# Tuning a minibinder against a thioesterase domain-containing protein

The target was a thioesterase domain-containing protein from Pseudomonadota.

Target sequence: MSETSAPPTRVDLAELSAMFEAVPYAKFLGVRLELKGDELTAILPYKDELIGNPMLPALHGGVVGALMELTAVAQIFLAQGGKKVPKVIDISIDYLRSGRPVDTYARAHVTKLGRRIANVRVEAWQFDRADPIAALHGHFLIKSDEGAV

Starting minibinder: GEEPFRFRLRFSIDDEEPTEEEMERYFEDFREQFFEFLRLMYGFPEPTEELREAFREFFKEVLEEYEDYYERFSFTLFLWFVFFLFFRKYFQ

Every structure and binding outcome here was predicted by computer, and none was measured.

## 1. p.Phe37Leu/p.Phe81Gln

With p.Phe37Leu/p.Phe81Gln in place, predicted binding rose over the starting design. In the binder's first helix, Leu37 kept the contacts with target Gly61 and Tyr95. In the third helix, Gln81 still lay against target Tyr25 and added a hydrogen bond to its backbone, which a phenylalanine side chain cannot make. That bond plausibly helped, although neither substitution was tested alone. This mutant became the reference, the base for subsequent substitutions.

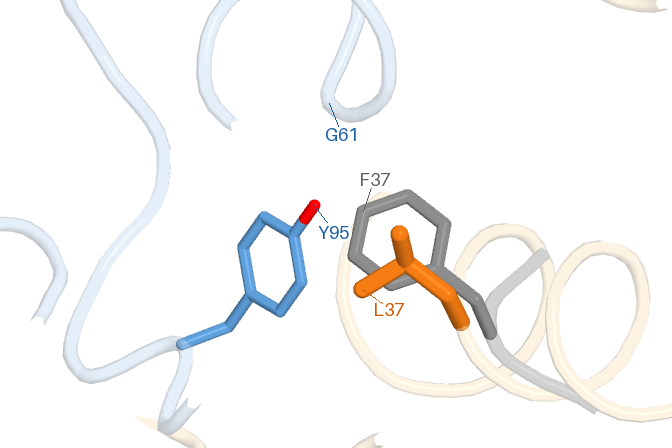
The p.Phe37Leu site, with the old side chain in gray, the new one in orange, and target Gly61 and Tyr95 in blue. Only one of the repeated predictions is pictured each time, with dashes for its possible hydrogen bonds; the description keeps to bonds found in a majority of the models.

## 2. p.Leu9Ala/p.Phe83Trp

Modelled binding, given p.Leu9Ala/p.Phe83Trp, stayed about level. In the binder's first strand, position 9 switched its backbone pairing from target Ile93 to Ile91. In the third helix, Phe83 had only grazed target His60, whereas the larger Trp83 covered His60, Gly61 and Gly62. The added packing brought no clear net gain, so the reference was unchanged.

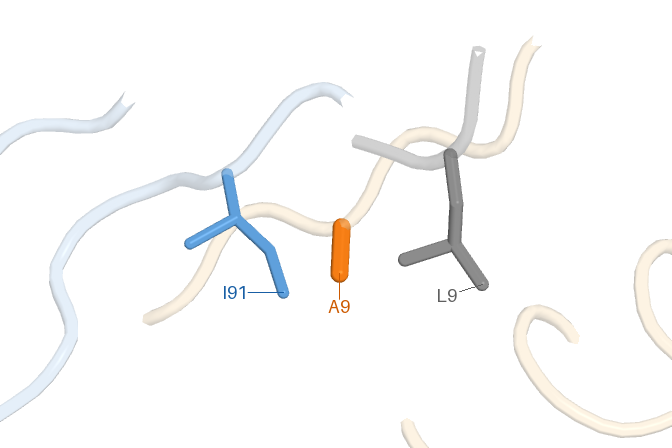
The p.Leu9Ala site beside target Ile91, with the old binder overlaid on the new pose.

## 3. p.Met41Gln/p.Trp80Phe

Following p.Met41Gln/p.Trp80Phe, the binder was predicted to bind more weakly. Trp80, in the third helix, had nestled among target Tyr25, Gly62, Gly65, Ala66 and Ile93 while hydrogen-bonding to Glu69. Phenylalanine, smaller and lacking the indole NH, lost that bond and the Tyr25 and Ile93 contacts. In the first helix, Gln41 bonded to the backbone of target Tyr95 but let go of Arg97. Either loss could have mattered, and neither substitution was kept.

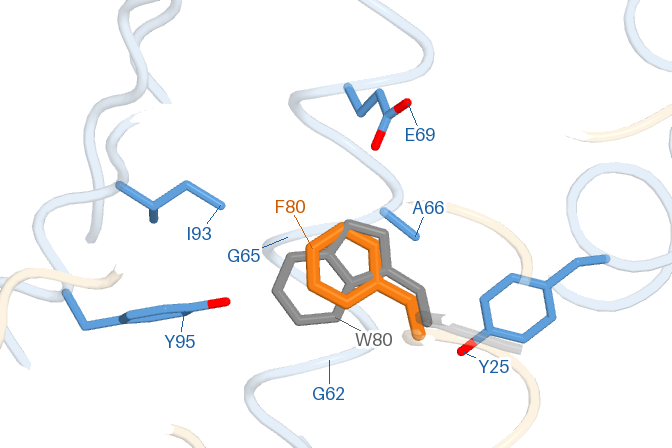
The p.Trp80Phe site among target Tyr25, Gly62, Gly65, Ala66, Glu69 and Ile93.

## 4. p.Met41Pro/p.Leu77Asp

Computed binding under p.Met41Pro/p.Leu77Asp was severely impaired. Leu77, in the third helix, had rested on target Ala66 and Leu70. Aspartate gave up that hydrophobic fit and put a negative charge near target Glu69. Pro41 lost methionine's contacts with target Tyr95 and Arg97, and may also have strained the first helix. Both were discarded.

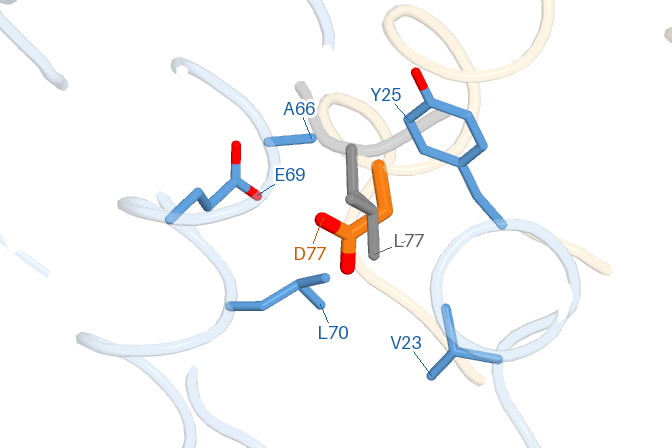
The p.Leu77Asp site near target Ala66, Glu69 and Leu70.

## 5. p.Phe11His/p.Leu37Ile

Once edited by p.Phe11His/p.Leu37Ile, the binder was expected to bind far less strongly. In the first strand, the more polar His11 paired with the backbone of target Ile89 instead of Ile91. Ile37 lost leucine's hold on target Gly61 and Tyr95, perhaps because a side chain branched so near the backbone fitted this helical site poorly. The reference stood.

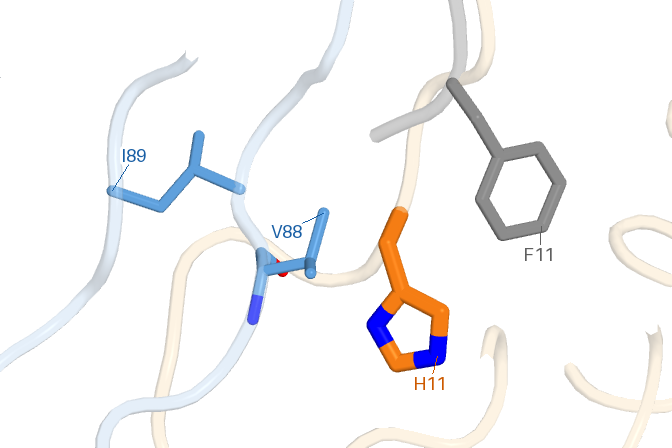
The p.Phe11His site by target Val88 and Ile89, with the old binder overlaid on the new pose.

## 6. p.Phe11Leu/p.Gln81Phe

Predicted affinity after p.Phe11Leu/p.Gln81Phe stood below that of the reference. Leu11 also moved its backbone pairing from target Ile91 to Ile89. Restoring the binder's Phe81 preserved packing against target Tyr25 but removed the hydrogen bond to its backbone. The shifted strand, the missing bond or both could explain the decline, and the mutant was set aside.

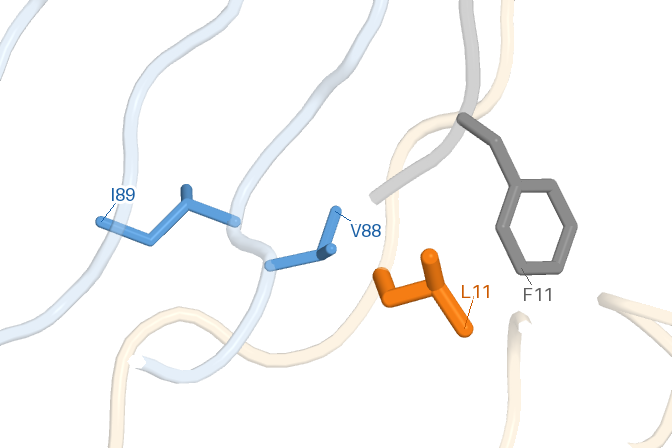
The p.Phe11Leu site by target Val88 and Ile89, with the old binder overlaid on the new pose.

## 7. p.Arg72Phe/p.Phe84Thr

With p.Arg72Phe/p.Phe84Thr in place, modelled binding fell. Phe84, in the third helix, had filled a largely aromatic patch formed by target Tyr25, Phe28, His60 and Val63. Threonine gained a hydrogen bond to Tyr25 but no longer reached His60 or Val63, suggesting it was too small. Binder position 72, in the second helix, went from glancing contacts to no stable one. Neither substitution was retained.

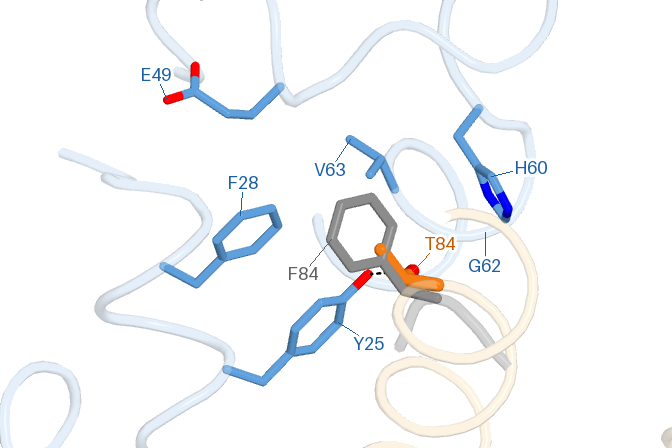
The p.Phe84Thr site among target Tyr25, Phe28, His60 and Val63.

## 8. p.Pro4Glu/p.Phe34Ser

Predicted binding, given p.Pro4Glu/p.Phe34Ser, stayed roughly level. In the binder's opening loop, Glu4 leaned on target Leu96, which proline had only brushed. In the first helix, the small Ser34 lost the ring's contacts with target His60 and Gly62. Either those were dispensable or gains elsewhere offset them. The reference did not change.

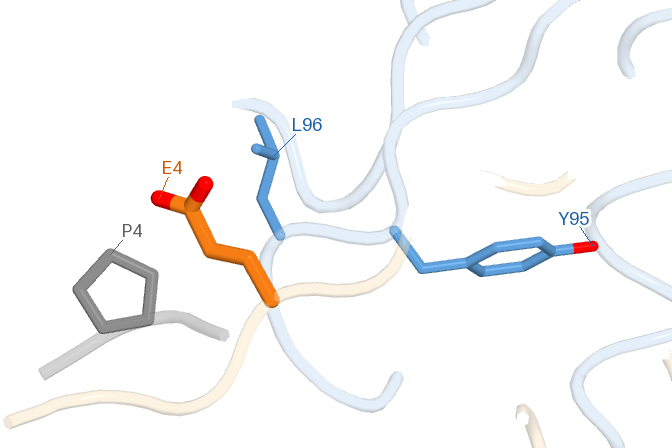
The p.Pro4Glu site by target Tyr95 and Leu96, with the old binder overlaid on the new pose.

## 9. p.Ser12Gly/p.Gln81Phe

Following p.Ser12Gly/p.Gln81Phe, the binder was computed to bind more weakly. Phe81 again forfeited the hydrogen bond to the backbone of target Tyr25. Binder position 12 made little contact before or after, although a flexible glycine could have loosened the first strand. The repeated decline pointed toward a role for Gln81 without isolating it, and the pair was dropped.

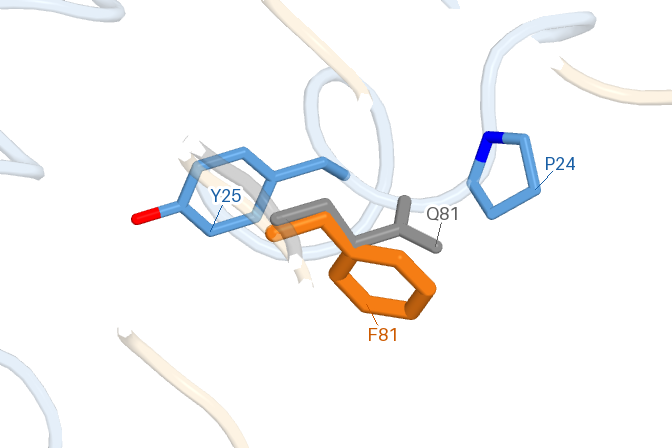
The p.Gln81Phe site beside target Pro24 and Tyr25.

## 10. p.Phe34Tyr/p.Phe44Leu

Modelled binding under p.Phe34Tyr/p.Phe44Leu was impaired. The binder's Tyr34 gained a hydrogen bond to target His60 but lost touch with Gly62. In a binder loop, Phe44 had lain against target Gly52 and Asn53, whereas leucine found no lasting contact. A flat ring may reach that target loop more easily. The reference kept both phenylalanines.

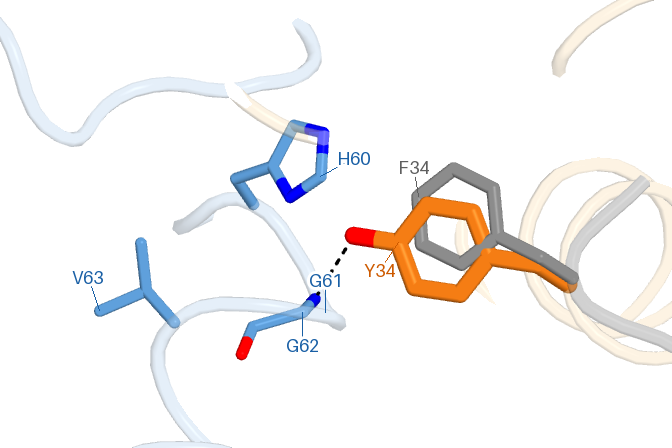
The p.Phe34Tyr site near target His60, Gly61, Gly62 and Val63.

## 11. p.Phe44Tyr/p.Gln81Phe

Edited by p.Phe44Tyr/p.Gln81Phe, the binder was expected to bind less strongly. Its Tyr44 traded packing against target Gly52 and Asn53 for a hydrogen bond to the Gly52 backbone. Its Phe81 touched target Pro24 as well as Tyr25 but again lacked glutamine's bond. The new contacts apparently did not make up for the old, and the reference stood.

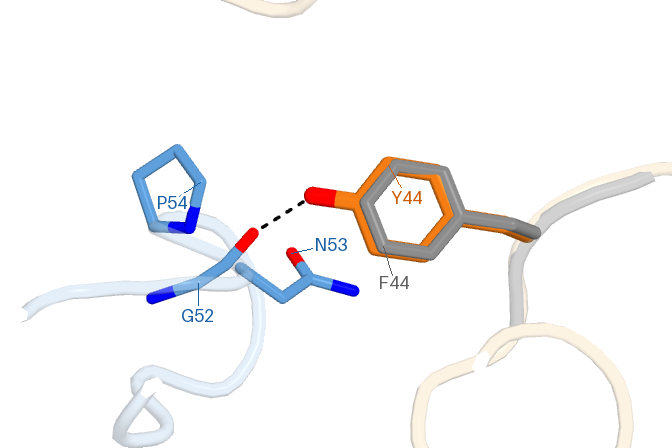
The p.Phe44Tyr site beside target Gly52, Asn53 and Pro54.

## 12. p.Phe84His/p.Phe87Tyr

Computed affinity after p.Phe84His/p.Phe87Tyr stood below that of the reference. In the third helix, His84 hydrogen-bonded to target Tyr25 and the Glu49 backbone, and exchanged contact with Val63 for Leu50. Nearby, the binder's Tyr87 stayed against target Gly52 and His60 and added a bond to the Gly52 backbone. Burying polar groups means stripping away their water, a cost these bonds may not have repaid. Neither substitution was kept.

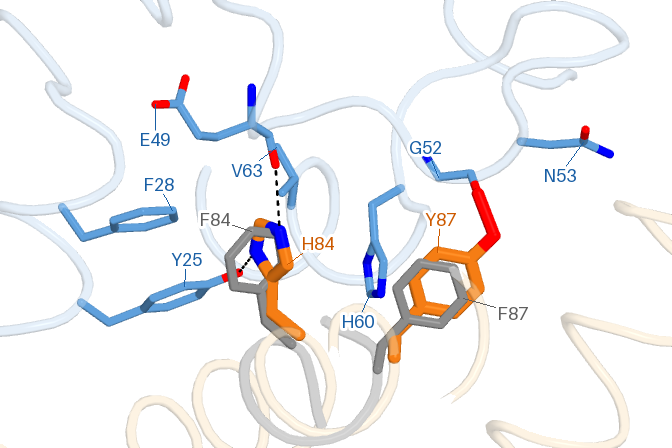
The p.Phe84His/p.Phe87Tyr sites with target Tyr25, Phe28, Glu49, Gly52, His60 and Val63.

## 13. p.Arg10Gln/p.Phe83Arg

With p.Arg10Gln/p.Phe83Arg in place, predicted binding fell sharply. Gln10, in the first strand, settled against target Asp90, and the binder's Arg83 against target His60, where the old residues had made only faint contact. The contacts do not explain so large a drop. One possibility is that position 83, which had tolerated tryptophan, was too sheltered for a charge. The mutant was discarded.

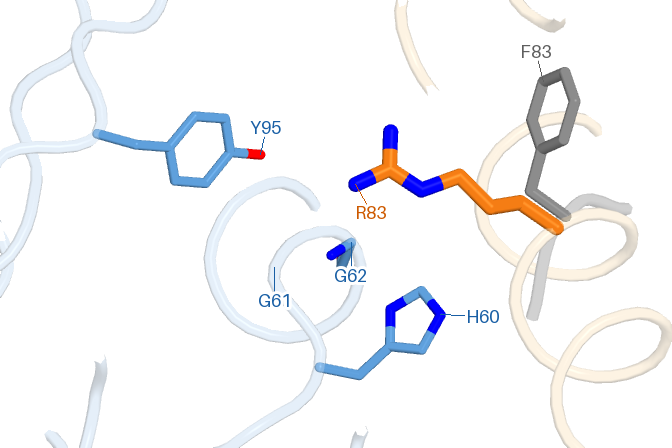
The p.Phe83Arg site near target His60, Gly61, Gly62 and Tyr95.

## 14. p.Phe11Val/p.Phe73Met

Modelled binding, given p.Phe11Val/p.Phe73Met, rose. The binder's Val11 kept its backbone pairing with target Ile91 and now packed against that residue too, consistent with valine's liking for strands. In the loop before the third helix, flexible Met73 reached target Pro24 as well as Val23. The binder's Ser74 also moved its hydrogen bond from target Glu69 to the Val88 backbone. Either substitution could have driven the gain, and this mutant became the new reference.

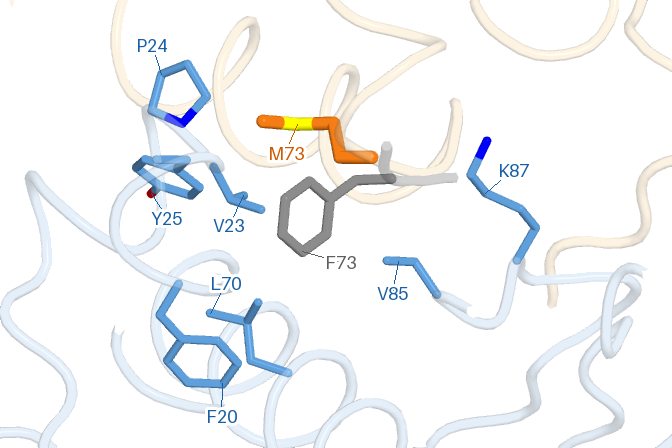
The p.Phe73Met site with target Val23, Pro24 and surrounding residues.

## 15. p.Leu9Glu/p.Asp15Ser

Following p.Leu9Glu/p.Asp15Ser, the binder was predicted to bind much more weakly than the new reference. Its Glu9 lost leucine's contact with target Tyr95 and paired with Ile91 instead of Ile93. In the loop after the strand, Ser15 lost a salt bridge to target Arg116 and contact with Ile89. Alanine at position 9 had accompanied a similar slip without a net penalty, so the added charge or the lost bridge seemed likelier causes. Both substitutions were dropped.

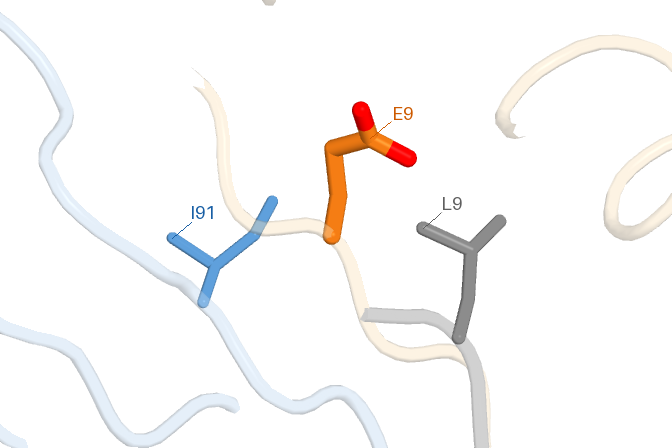
The p.Leu9Glu site beside target Ile91, with the old binder overlaid on the new pose.

## 16. p.Glu71Lys/p.Trp80Phe

Computed binding under p.Glu71Lys/p.Trp80Phe was impaired. In the second helix, Lys71 made a backbone hydrogen bond to target Lys87, while the binder's Tyr70 lost its own. Phe80 reached target Ile91 and Ile93 this time but again missed Tyr25 and the bond to Glu69. Those recurring losses suggested why tryptophan suited the pocket, though the salt bridge from binder Asp15 also disappeared. The reference stood.

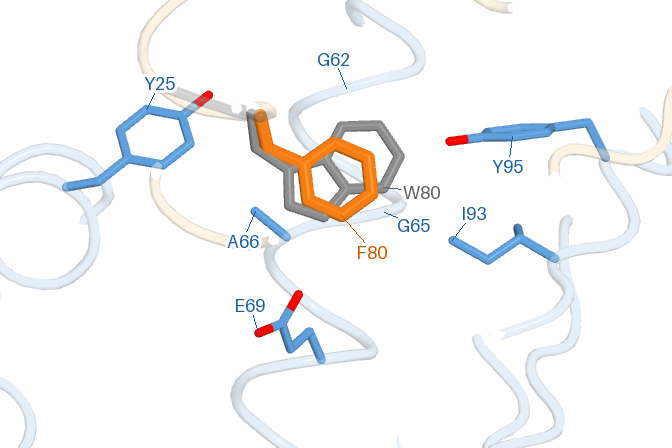
The p.Trp80Phe site among target Tyr25, Gly62, Gly65, Ala66, Glu69 and Ile93.

## 17. p.Arg8Lys/p.Ser12Phe

Once edited by p.Arg8Lys/p.Ser12Phe, the binder was expected to bind less strongly. In the first strand, Lys8 lay against target Ser92 instead of forming arginine's salt bridge with Asp94, and the binder's Phe12 picked up target Val88. Binder Arg6 took over the bridge, and Phe5 replaced Phe7 in pairing with target Tyr95. The strand seemed to have slid, perhaps into a poorer alignment, and the mutant was not kept.

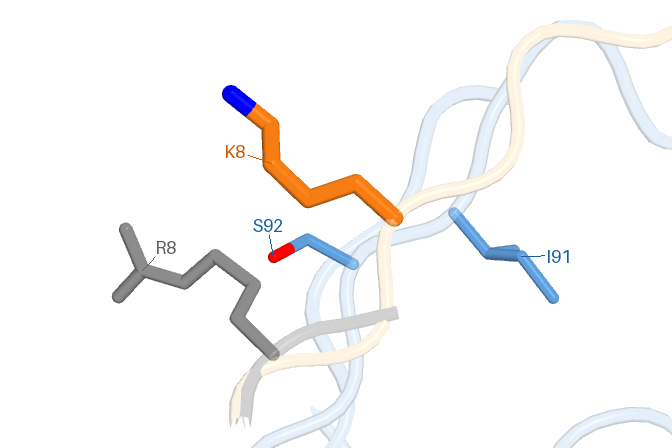
The p.Arg8Lys site by target Ile91 and Ser92, with the old binder overlaid on the new pose.

## 18. p.Pro4Ala/p.Phe87Tyr

Predicted affinity after p.Pro4Ala/p.Phe87Tyr stood below that of the reference. The binder's Ala4 hardly met the target, yet its Phe5 again displaced Phe7 opposite target Tyr95. Binder Tyr87 once more kept its packing and bonded to the backbone of target Gly52. The strand shift or the cost of burying a hydroxyl may have been responsible. Neither substitution was retained.

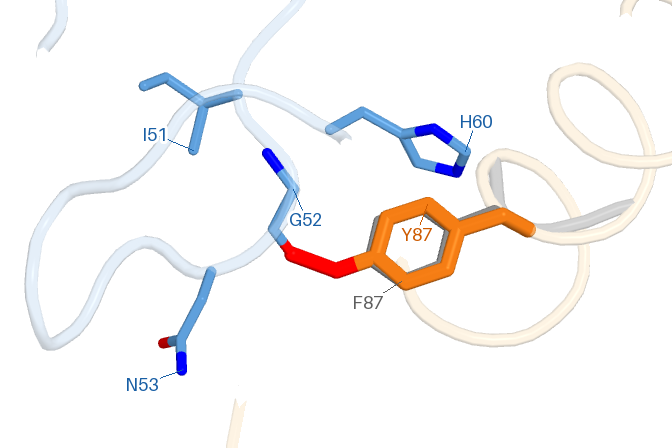
The p.Phe87Tyr site near target Ile51, Gly52, Asn53 and His60.

## The final design

Mutant 14 was the best overall. It carried p.Phe11Val/p.Phe37Leu/p.Phe73Met/p.Phe81Gln and was predicted to bind far better than the starting design, with a confidently modelled interface.

Final sequence: GEEPFRFRLRVSIDDEEPTEEEMERYFEDFREQFFELLRLMYGFPEPTEELREAFREFFKEVLEEYEDYYERMSFTLFLWQVFFLFFRKYFQ

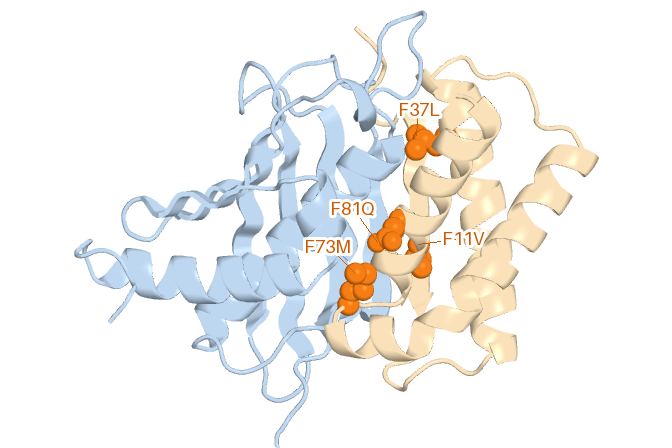
The final complex, with the target in pale blue, the binder in pale orange, and side chains that differ from the start as orange spheres.

## What this target wants from a binder

Substitutions always came in pairs, so preferences at single positions remain inferences. The predictions favored a binder strand whose residues 7, 9, 11 and 13 paired with the backbone of target Tyr95, Ile93, Ile91 and Ile89. That strand fared best with valine at 11 and a nonpolar residue at 9, flanked by salt bridges from Arg8 to target Asp94 and from Asp15 to target Arg116.

On the binder's third helix, they favored hydrophobic Leu77 against target Ala66 and Leu70, Trp80 filling its pocket and bonding to target Glu69, and Gln81 bonding to the backbone of target Tyr25. Phenylalanines at 84 and 87 suited the surface around target His60. Binder Leu37, Met41, Phe44 and Met73 supplied the surrounding nonpolar packing.

The predictions disfavored mutants with a charge at binder position 9, 77 or 83, histidine at 11, isoleucine at 37, proline at 41, or smaller side chains at 80 and 84. They also argued against swapping the phenylalanines at 44, 84 and 87 for polar rings, even when those rings made new hydrogen bonds.